# A minibinder against a DinB family protein

The starting design is a 66-residue minibinder with two helices and a long tail. Its target is a DinB family protein from an Anaerolineales bacterium. The binder's helices lie against the target's N-terminal helix, while its tail, rich in arginine and phenylalanine, follows a helix near the target's C-terminus.

Target: MMGKRIVLLQVLTAMPGELATVLAGVDKSSSRIQAEANGWSVADVVQHLLLVEERFQERLQRVVAEERPFLPTIHPSPSEHTRTEPLADLVAEFTQLREQTIAYLTSLKAKSWEKTAVHETEGPVTFHFLVQMIIDHDSDHLNQLQTLTQSPIPNLQ

Starting design: MDEDEFLRYMAFMLEFFADAANNSSLSAAQRAIISSIYRRLLKAILDFLNSDDSDSRFRFRFRRRI

In silico complex, binder last:
Amino acid sequence: MMGKRIVLLQVLTAMPGELATVLAGVDKSSSRIQAEANGWSVADVVQHLLLVEERFQERLQRVVAEERPFLPTIHPSPSEHTRTEPLADLVAEFTQLREQTIAYLTSLKAKSWEKTAVHETEGPVTFHFLVQMIIDHDSDHLNQLQTLTQSPIPNLQ
Amino acid sequence: MDEDEFLRYMAFMLEFFADAANNSSLSAAQRAIISSIYRRLLKAILDFLNSDDSDSRFRFRFRRRI
Repeated sequence: MMGKRIVLLQVLTAMPGELATVLAGVDKSSSRIQAEANGWSVADVVQHLLLVEERFQERLQRVVAEERPFLPTIHPSPSEHTRTEPLADLVAEFTQLREQTIAYLTSLKAKSWEKTAVHETEGPVTFHFLVQMIIDHDSDHLNQLQTLTQSPIPNLQ
Repeated sequence: MDEDEFLRYMAFMLEFFADAANNSSLSAAQRAIISSIYRRLLKAILDFLNSDDSDSRFRFRFRRRI
């Protein structure tokens, strides 16, 4: 369905702007602060988004190239949060990775979107469902970031 | 209008509100209201896209692991 793909691609395209908006006003000294013991800082969440995006790109390539592959759950360890760059650089890198993801998805023929896989915890899945999973994940972490930054919730204004 | 044409209009509406939420000629309060509209529209459109599926997994939800 070309219309479904266009909707999903638009939602993916909007994410970097939403991320930048949620993080507006976060300064360098506060981006690494953990609000609670063993919790994630803002920088932890953004690094996680980077790691997930890379693995999501690899996942999509496997689904296109293989017949009904088995897909392990993507959950990078916090021990992989080794980046020391400023938050703005991490956000810019996420934006570049997302642009790569969108370019890849846009390059695919319609039949590639009909591919299927078996997800470790969800069982049988379609390509459309896999793209929606990253949207669901983006939304979850945007909510987490809104809580960490104590920004006004936009739907309350 | 067929389903694909209808969904293109929905994508245009999402684009419109996402762009408007970043429009510097609007006040911060106006942008926050527009962002709220965008998120509600996003959920509704994704749920519409999946409405013909009997499988509840396809509904929009927050996911920590994928």

All structures here, and all judgments of whether binding rises, falls or holds, are computed rather than measured. Every mutation is in the binder, and each mutant is built on and compared with the running best, initially the starting design.

## The tail's arginines and the paired helices

The first mutant changes glutamate 15 to threonine, arginine 40 to asparagine and arginine 63 to glutamate. Glu15 rests on target Gln10, and Arg40 has no steady partner. In the tail, Arg63 forms salt bridges with target Glu122 and Asp136. The predicted grip on the target loosens greatly. Thr15 hydrogen-bonds to target Gln10, but Glu63 puts a negative charge beside target Glu122. Replacing attraction with repulsion probably contributes to the loss.

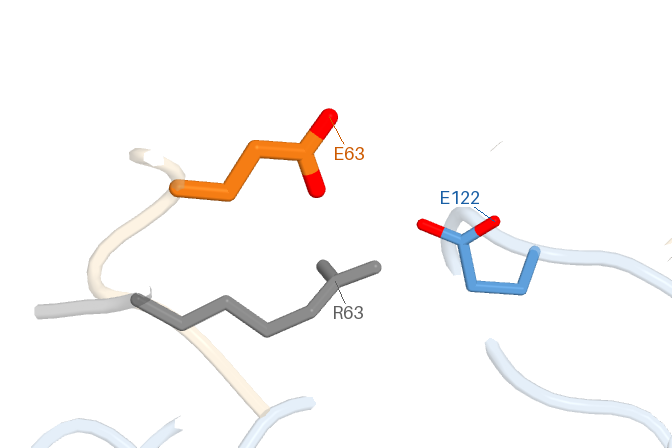
Arginine 63 to glutamate beside target Glu122, with the old side chain gray, the new one orange and the target blue. These views use one predicted model apiece and draw its polar contacts as dashes; the text follows the consensus of the predictions, so the two can differ.

Next come arginine 61 to glutamine and arginine 63 to isoleucine, at two tail positions that pair with target Glu122. Introduce these and you get a steep decline in predicted binding. The mutant cannot be placed reliably on the target, perhaps because neutral side chains cannot supply the salt bridges that held the tail.

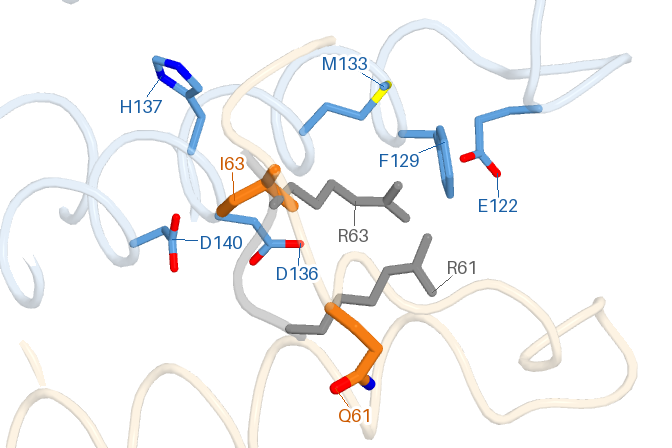
Arginine 61 to glutamine and arginine 63 to isoleucine, with target residues including Glu122, Met133 and Asp136.

In the helices, alanine 18 to asparagine joins alanine 29 to leucine and leucine 46 to phenylalanine. Ala18 grazes target Gln10 and Ala14, Leu46 grazes target Leu8 and Ile135, and Ala29 makes no lasting contact. The mutations are predicted to render the binder far less potent than the running best. No dependable bound structure emerges. Larger side chains at 18 and 46 may crowd the interface.

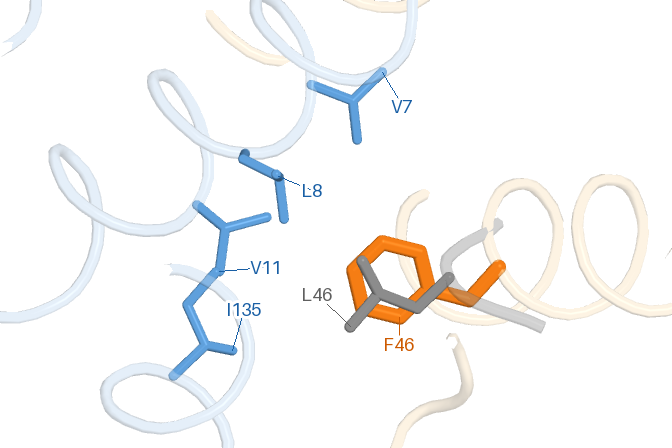
Leucine 46 to phenylalanine, with target Val7, Leu8, Val11 and Ile135.

Another mutant combines leucine 7 to arginine, glutamate 15 to tryptophan and tyrosine 38 to phenylalanine. Leu7 lies against target Gly3 and Lys4, Glu15 against target Gln10, and Tyr38 against target Glu18. The result is a large loss of predicted affinity. The binder shifts, and Phe38 meets target Val11 and Ala14, while Arg7 and Trp15 only skim the surface. The first helix also loses contacts with target Gly3 and Ile6, suggesting that it seats poorly with these bulkier residues.

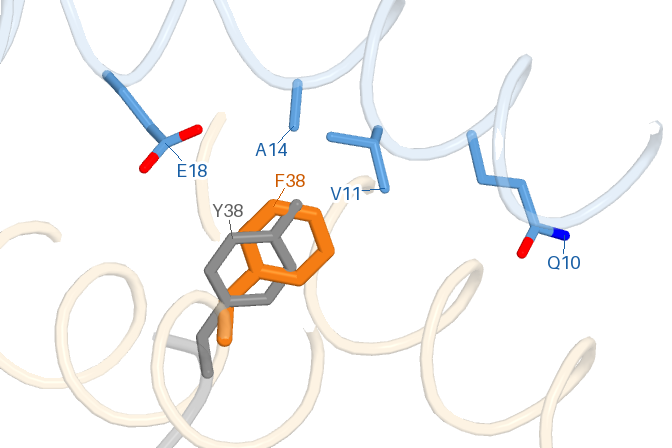
Tyrosine 38 to phenylalanine, with target Gln10, Val11, Ala14 and Glu18.

Leucine 7 to glutamine comes with arginine 39 to asparagine and arginine 61 to asparagine. Leu7 covers target Gly3 and Lys4, Arg39 brushes target Glu18 and Gln146, and Arg61 pairs with target Glu122. The expected effect is weaker binding. Gln7 hydrogen-bonds to the target backbone from Gly3 to Val7, but binder Asp4 loses its bond to target Gly3, and Asn61 makes no salt bridge. The new polar contacts apparently do not repay those losses.

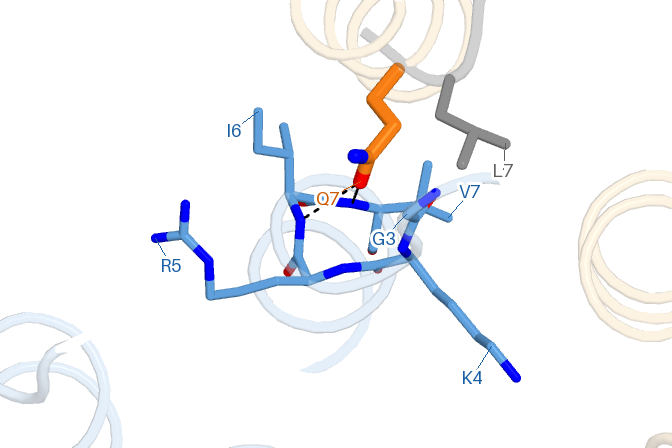
Leucine 7 to glutamine, with target Gly3 through Val7.

## Along the tail to its tip

Alanine 32 to lysine is paired with isoleucine 66 to leucine. Ala32 has no steady partner, whereas the terminal Ile66 nestles among target Val52, Met133, Ile134 and His137. The modelled grip neither tightens nor loosens, so the starting design stays. Leu66 keeps most of that packing, along with backbone hydrogen bonds to target Arg59 and His119, and adds a backbone bond to target Ile74. One branched hydrophobic residue seems to stand in for the other.

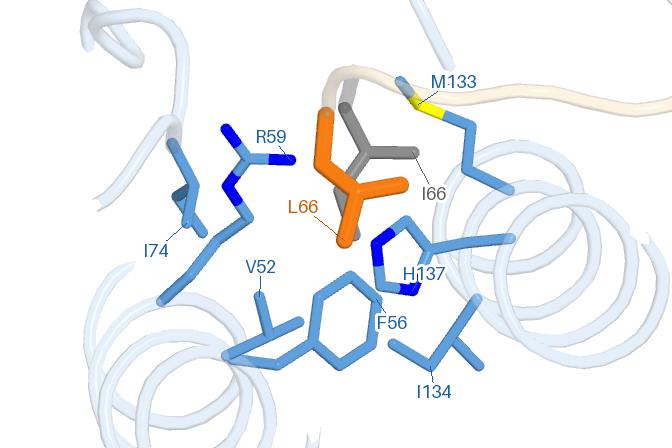
Isoleucine 66 to leucine, with target residues including Val52, Met133, Ile134 and His137.

Now take alanine 11 to isoleucine, isoleucine 45 to tyrosine and phenylalanine 62 to tryptophan. Ala11 and Ile45 meet target Val7 from different helices, and Phe62 lies across target Ser139, Asp140 and Asn143. Make these mutations and computed binding declines sharply. No trustworthy placement is found. Every replacement is larger, so crowding is plausible, though no single site can be blamed.

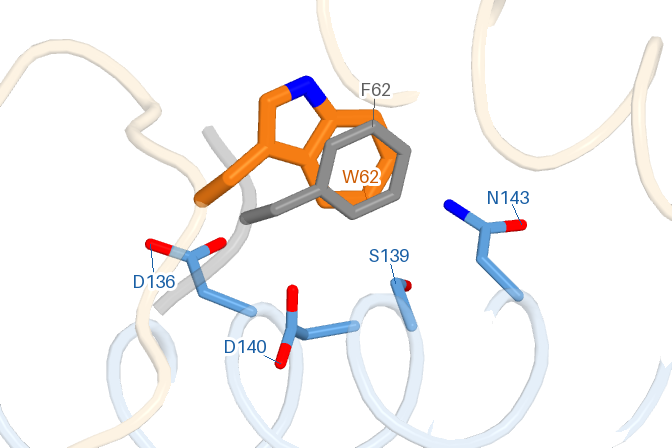
Phenylalanine 62 to tryptophan, with target Asp136, Ser139, Asp140 and Asn143.

Phenylalanine 58 to valine and phenylalanine 62 to aspartate change two tail rings, the first resting on target Phe129 and the second on the patch around target Asp140. The pair is expected to leave the binder less potent than the running best. Neither new residue holds a steady contact. Lost packing probably matters, and an aspartate is a poor chemical match for that acidic patch.

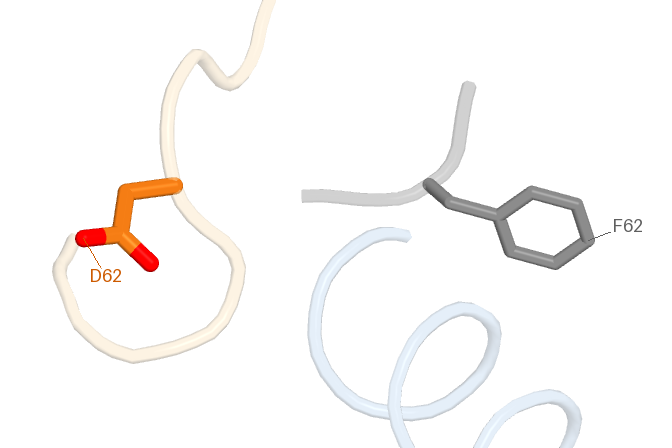
Phenylalanine 62 to aspartate, with no target residue near enough to draw.

Arginine 39 to asparagine returns, now with arginine 64 to glutamine. Arg39 only brushes the target, but Arg64 forms a salt bridge with target Asp140 and leans on target His141. This mutant shows a large loss of predicted affinity. Its position on the target is uncertain, so new contacts cannot be read. The missing salt bridge is a reasonable suspect, although Asn39 may share responsibility.

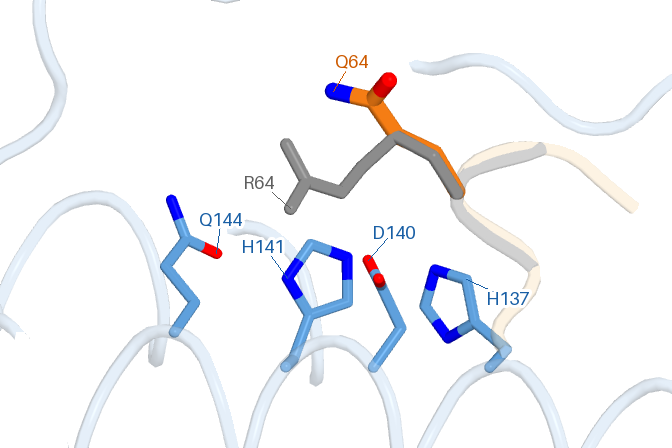
Arginine 64 to glutamine, with target His137, Asp140, His141 and Gln144.

Glutamate 3 to isoleucine accompanies phenylalanine 62 to glutamine. Glu3 has no regular partner, while Phe62 spans target Ser139, Asp140 and Asn143. The predicted effect is that binding gets weaker. Ile3 stays unengaged, Gln62 retains only target Asp140, and neighbouring Arg63 loses its backbone bond to target Asp136. The phenyl ring may help seat this stretch of tail.

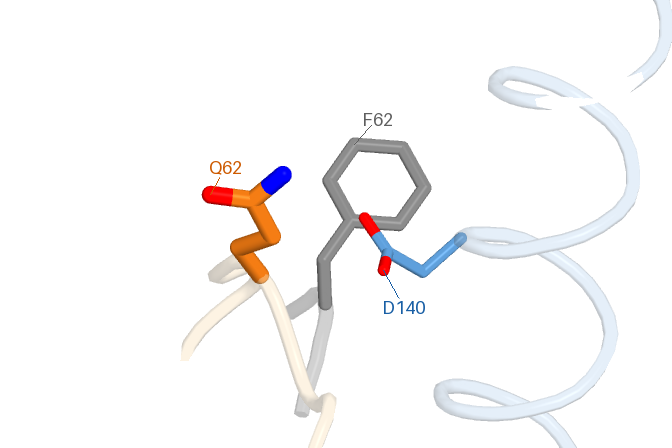
Phenylalanine 62 to glutamine beside target Asp140.

Glutamate 15 to lysine is combined with isoleucine 66 to proline. Glu15 touches target Gln10, and Ile66 sits among target Val52, Met133, Ile134 and His137. The predicted grip tightens, and this mutant becomes the running best, carrying both mutations forward. Lys15 still rests on target Gln10. Pro66 meets target Phe56 and His137 and keeps the backbone bonds to target Arg59 and His119. Proline may stiffen the tip, or lysine may better suit the target's acidic character, but the two effects cannot be separated.

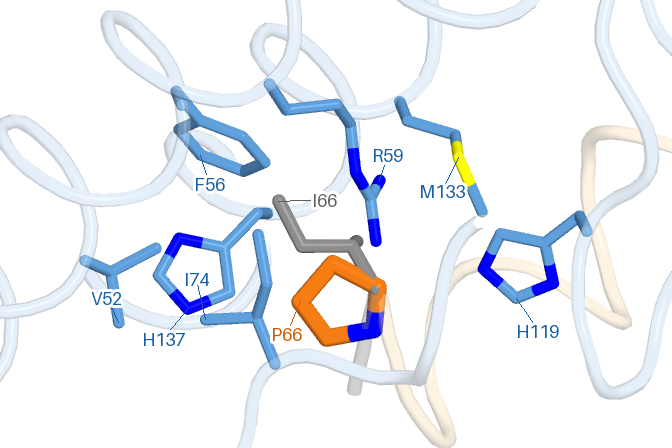
Isoleucine 66 to proline, with target residues including Phe56, Arg59, His119 and His137.

## The connecting loop, the helices and the base of the tail

Leucine 26 to lysine and arginine 31 to lysine alter the loop between the helices and the early part of the second helix. Neither original residue steadily touches the target. Introduce them and you get no real shift in predicted binding, so neither is kept. The lysines are also unengaged, which probably explains the tolerance.

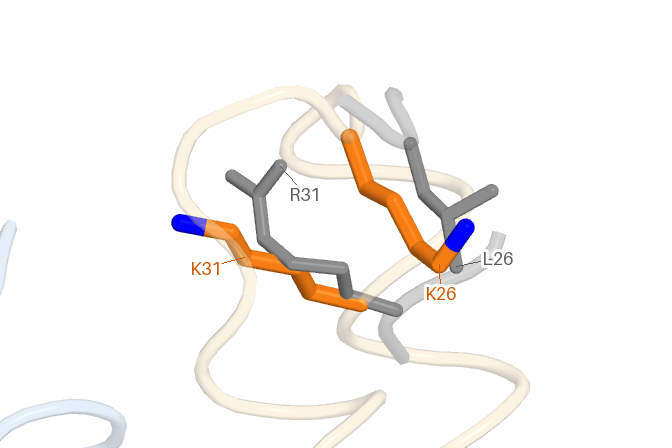
Leucine 26 to lysine and arginine 31 to lysine, with no target residue near enough to draw.

The next mutant carries leucine 49 to aspartate, phenylalanine 58 to tryptophan and arginine 63 to lysine. In the running best, Leu49 lies against target Lys4, Phe58 rests on target Phe129, and Arg63 now just grazes target Asp140. These mutations are predicted to make the binder far less potent. Asp49 gains a salt bridge to target Lys4, Trp58 loses steady contact, and Lys63 still grazes the same aspartate. Charge may be costly at position 49, beside a hydrophobic patch, but the contacts do not fully explain so large a drop.

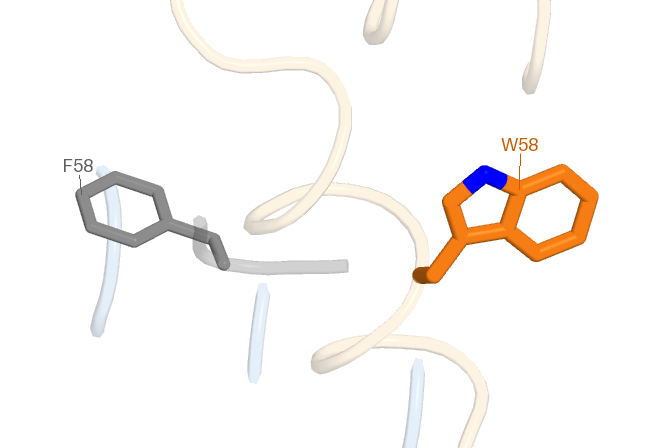
Phenylalanine 58 to tryptophan, with no target residue within drawing distance.

Alanine 18 to lysine comes with arginine 57 to phenylalanine and arginine 59 to proline. Ala18 lightly touches target Gln10 and Ala14, Arg57 brushes target Pro124 and Phe129, and the binder's Arg59 has no steady partner. The outcome is a large loss of predicted affinity. Lys18 skims target Thr13 and Ala14, while Phe57 and Pro59 are unengaged. The binder shifts, parting Lys15 from target Gln10 and Phe58 from target Phe129. Extra bulk at 18 or a proline kink in the tail could be responsible.

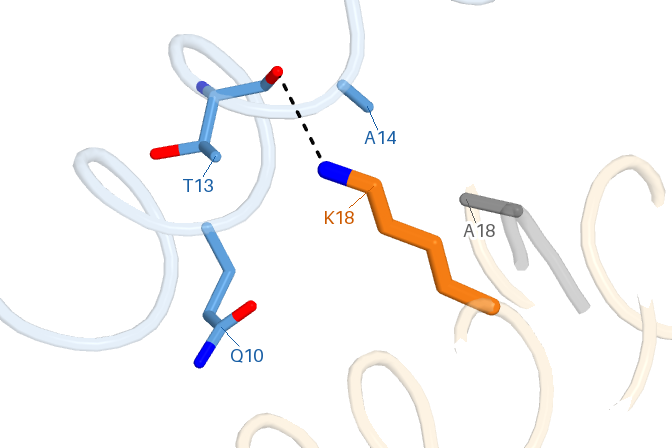
Alanine 18 to lysine, with target Gln10, Thr13 and Ala14.

Aspartate 4 to alanine, leucine 7 to phenylalanine and alanine 11 to valine all fall on one face of the first helix. Asp4 hydrogen-bonds to the backbone of target Gly3, Leu7 covers target Gly3, Lys4 and Val7, and Ala11 meets target Ile6 and Val7. Binding is expected to get weaker. Val11 adds contact with target Gln10, but Ala4 loses the hydrogen bond and Phe7 reaches only target Met1 and Gly3. Aspartate suits the exposed backbone amides at the start of a helix, so its removal may contribute.

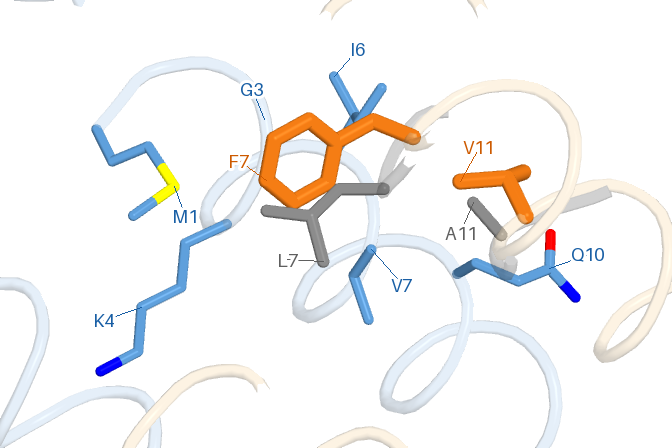
Leucine 7 to phenylalanine and alanine 11 to valine, with target residues including Met1, Gly3, Val7 and Gln10.

Alanine 29 to glutamate joins leucine 49 to isoleucine and arginine 57 to lysine. Ala29 has no steady partner, Leu49 rests on target Lys4, and Arg57 brushes target Pro124 and Phe129. The computed grip tightens, and all three mutations pass into the new running best. Ile49 touches both Lys4 and Val7 of the target, binder Phe60 regains target Asp136, and Glu29 and Lys57 make no lasting contacts. A closer hydrophobic fit at 49 is plausible, though that mutation is not tested alone.

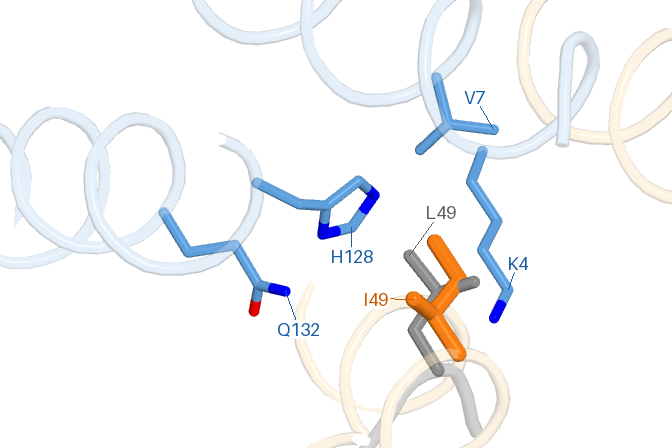
Leucine 49 to isoleucine, with target Lys4, Val7, His128 and Gln132.

## The two ends of the tail

Phenylalanine 58 to isoleucine is paired with proline 66 to arginine. Phe58 lies on target Phe129 and Gln132, and Pro66 on target Phe56 and His137. The pair is predicted to leave the binder about as potent as the running best, and is not kept. Ile58 has no steady contact, and Arg66 trades the proline's contacts for a backbone bond to target Ile74. Neither ring appears indispensable, though opposing effects could cancel.

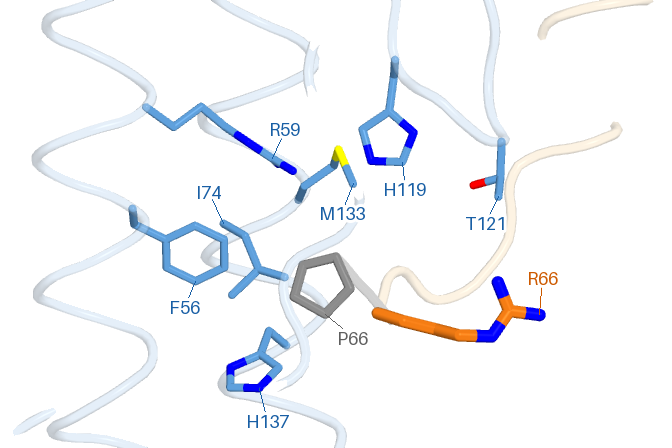
Proline 66 to arginine, with target residues including Phe56, Ile74 and His137.

Alanine 32 to arginine accompanies arginine 65 to lysine. Ala32 is unengaged, while Arg65 rests on target Thr73. Predicted affinity is roughly at parity, and the running best stands. Arg32 grazes target Pro152, and Lys65 brushes target Thr73, His119, Thr121 and Met133. Such glancing contacts probably count for little.

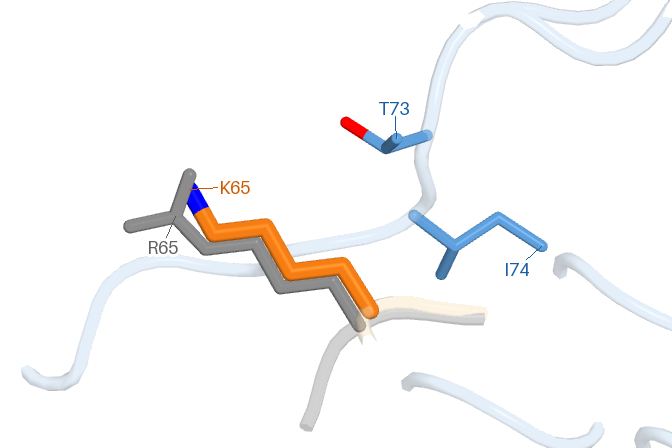
Arginine 65 to lysine, with target Thr73 and Ile74.

## The whole interface

The best design overall, predicted to bind better than the start and with a confidently modelled interface, carries Lys15, Glu29, Ile49, Lys57 and Pro66.

Final design: MDEDEFLRYMAFMLKFFADAANNSSLSAEQRAIISSIYRRLLKAILDFINSDDSDSKFRFRFRRRP

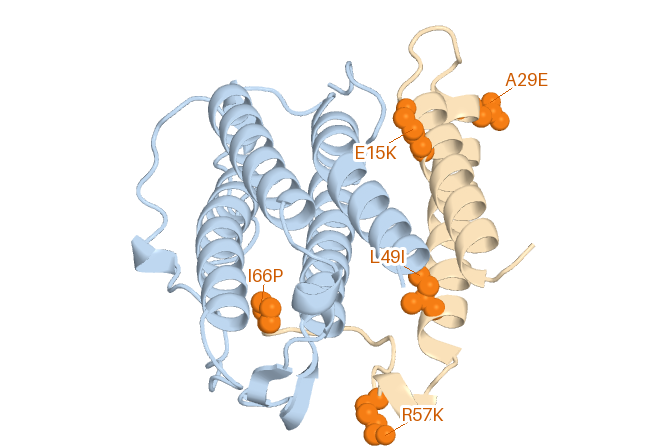
The final complex, with the target pale blue, the binder pale orange and side chains that differ from the start as orange spheres.

Against the target's N-terminal helix, the predictions favor a compact aliphatic face, with binder Leu7, Ala11, Leu42, Ile45 and Ile49 around target Val7 and Val11. Polar residues border it: binder Asp4, Asn22 and Asn50 hydrogen-bond to target Gly3, Thr21 and Gln132, respectively, and Lys15 lies on target Gln10. Mutants that replace Leu7, enlarge Ala11 or Ala18, or put aromatic rings at 45 or 46 all fare worse, although each carries other mutations too.

Along the tail, the predictions favor keeping arginines at 61, 63 and 64 near the target's acidic Glu122, Asp136 and Asp140, and phenylalanine at 62. This advice is tentative, since those residues change only in combinations, and their original salt bridges and packing are not steady features of the final model. There, binder Phe58, Phe60, Arg65, Pro66 and the backbone of Arg63 supply the tail's contacts. Position 66 accepts varied side chains, always with a backbone hydrogen bond to the target. Overall, the predictions favor avoiding acidic residues in the tail and added bulk where the helices sit close to the target.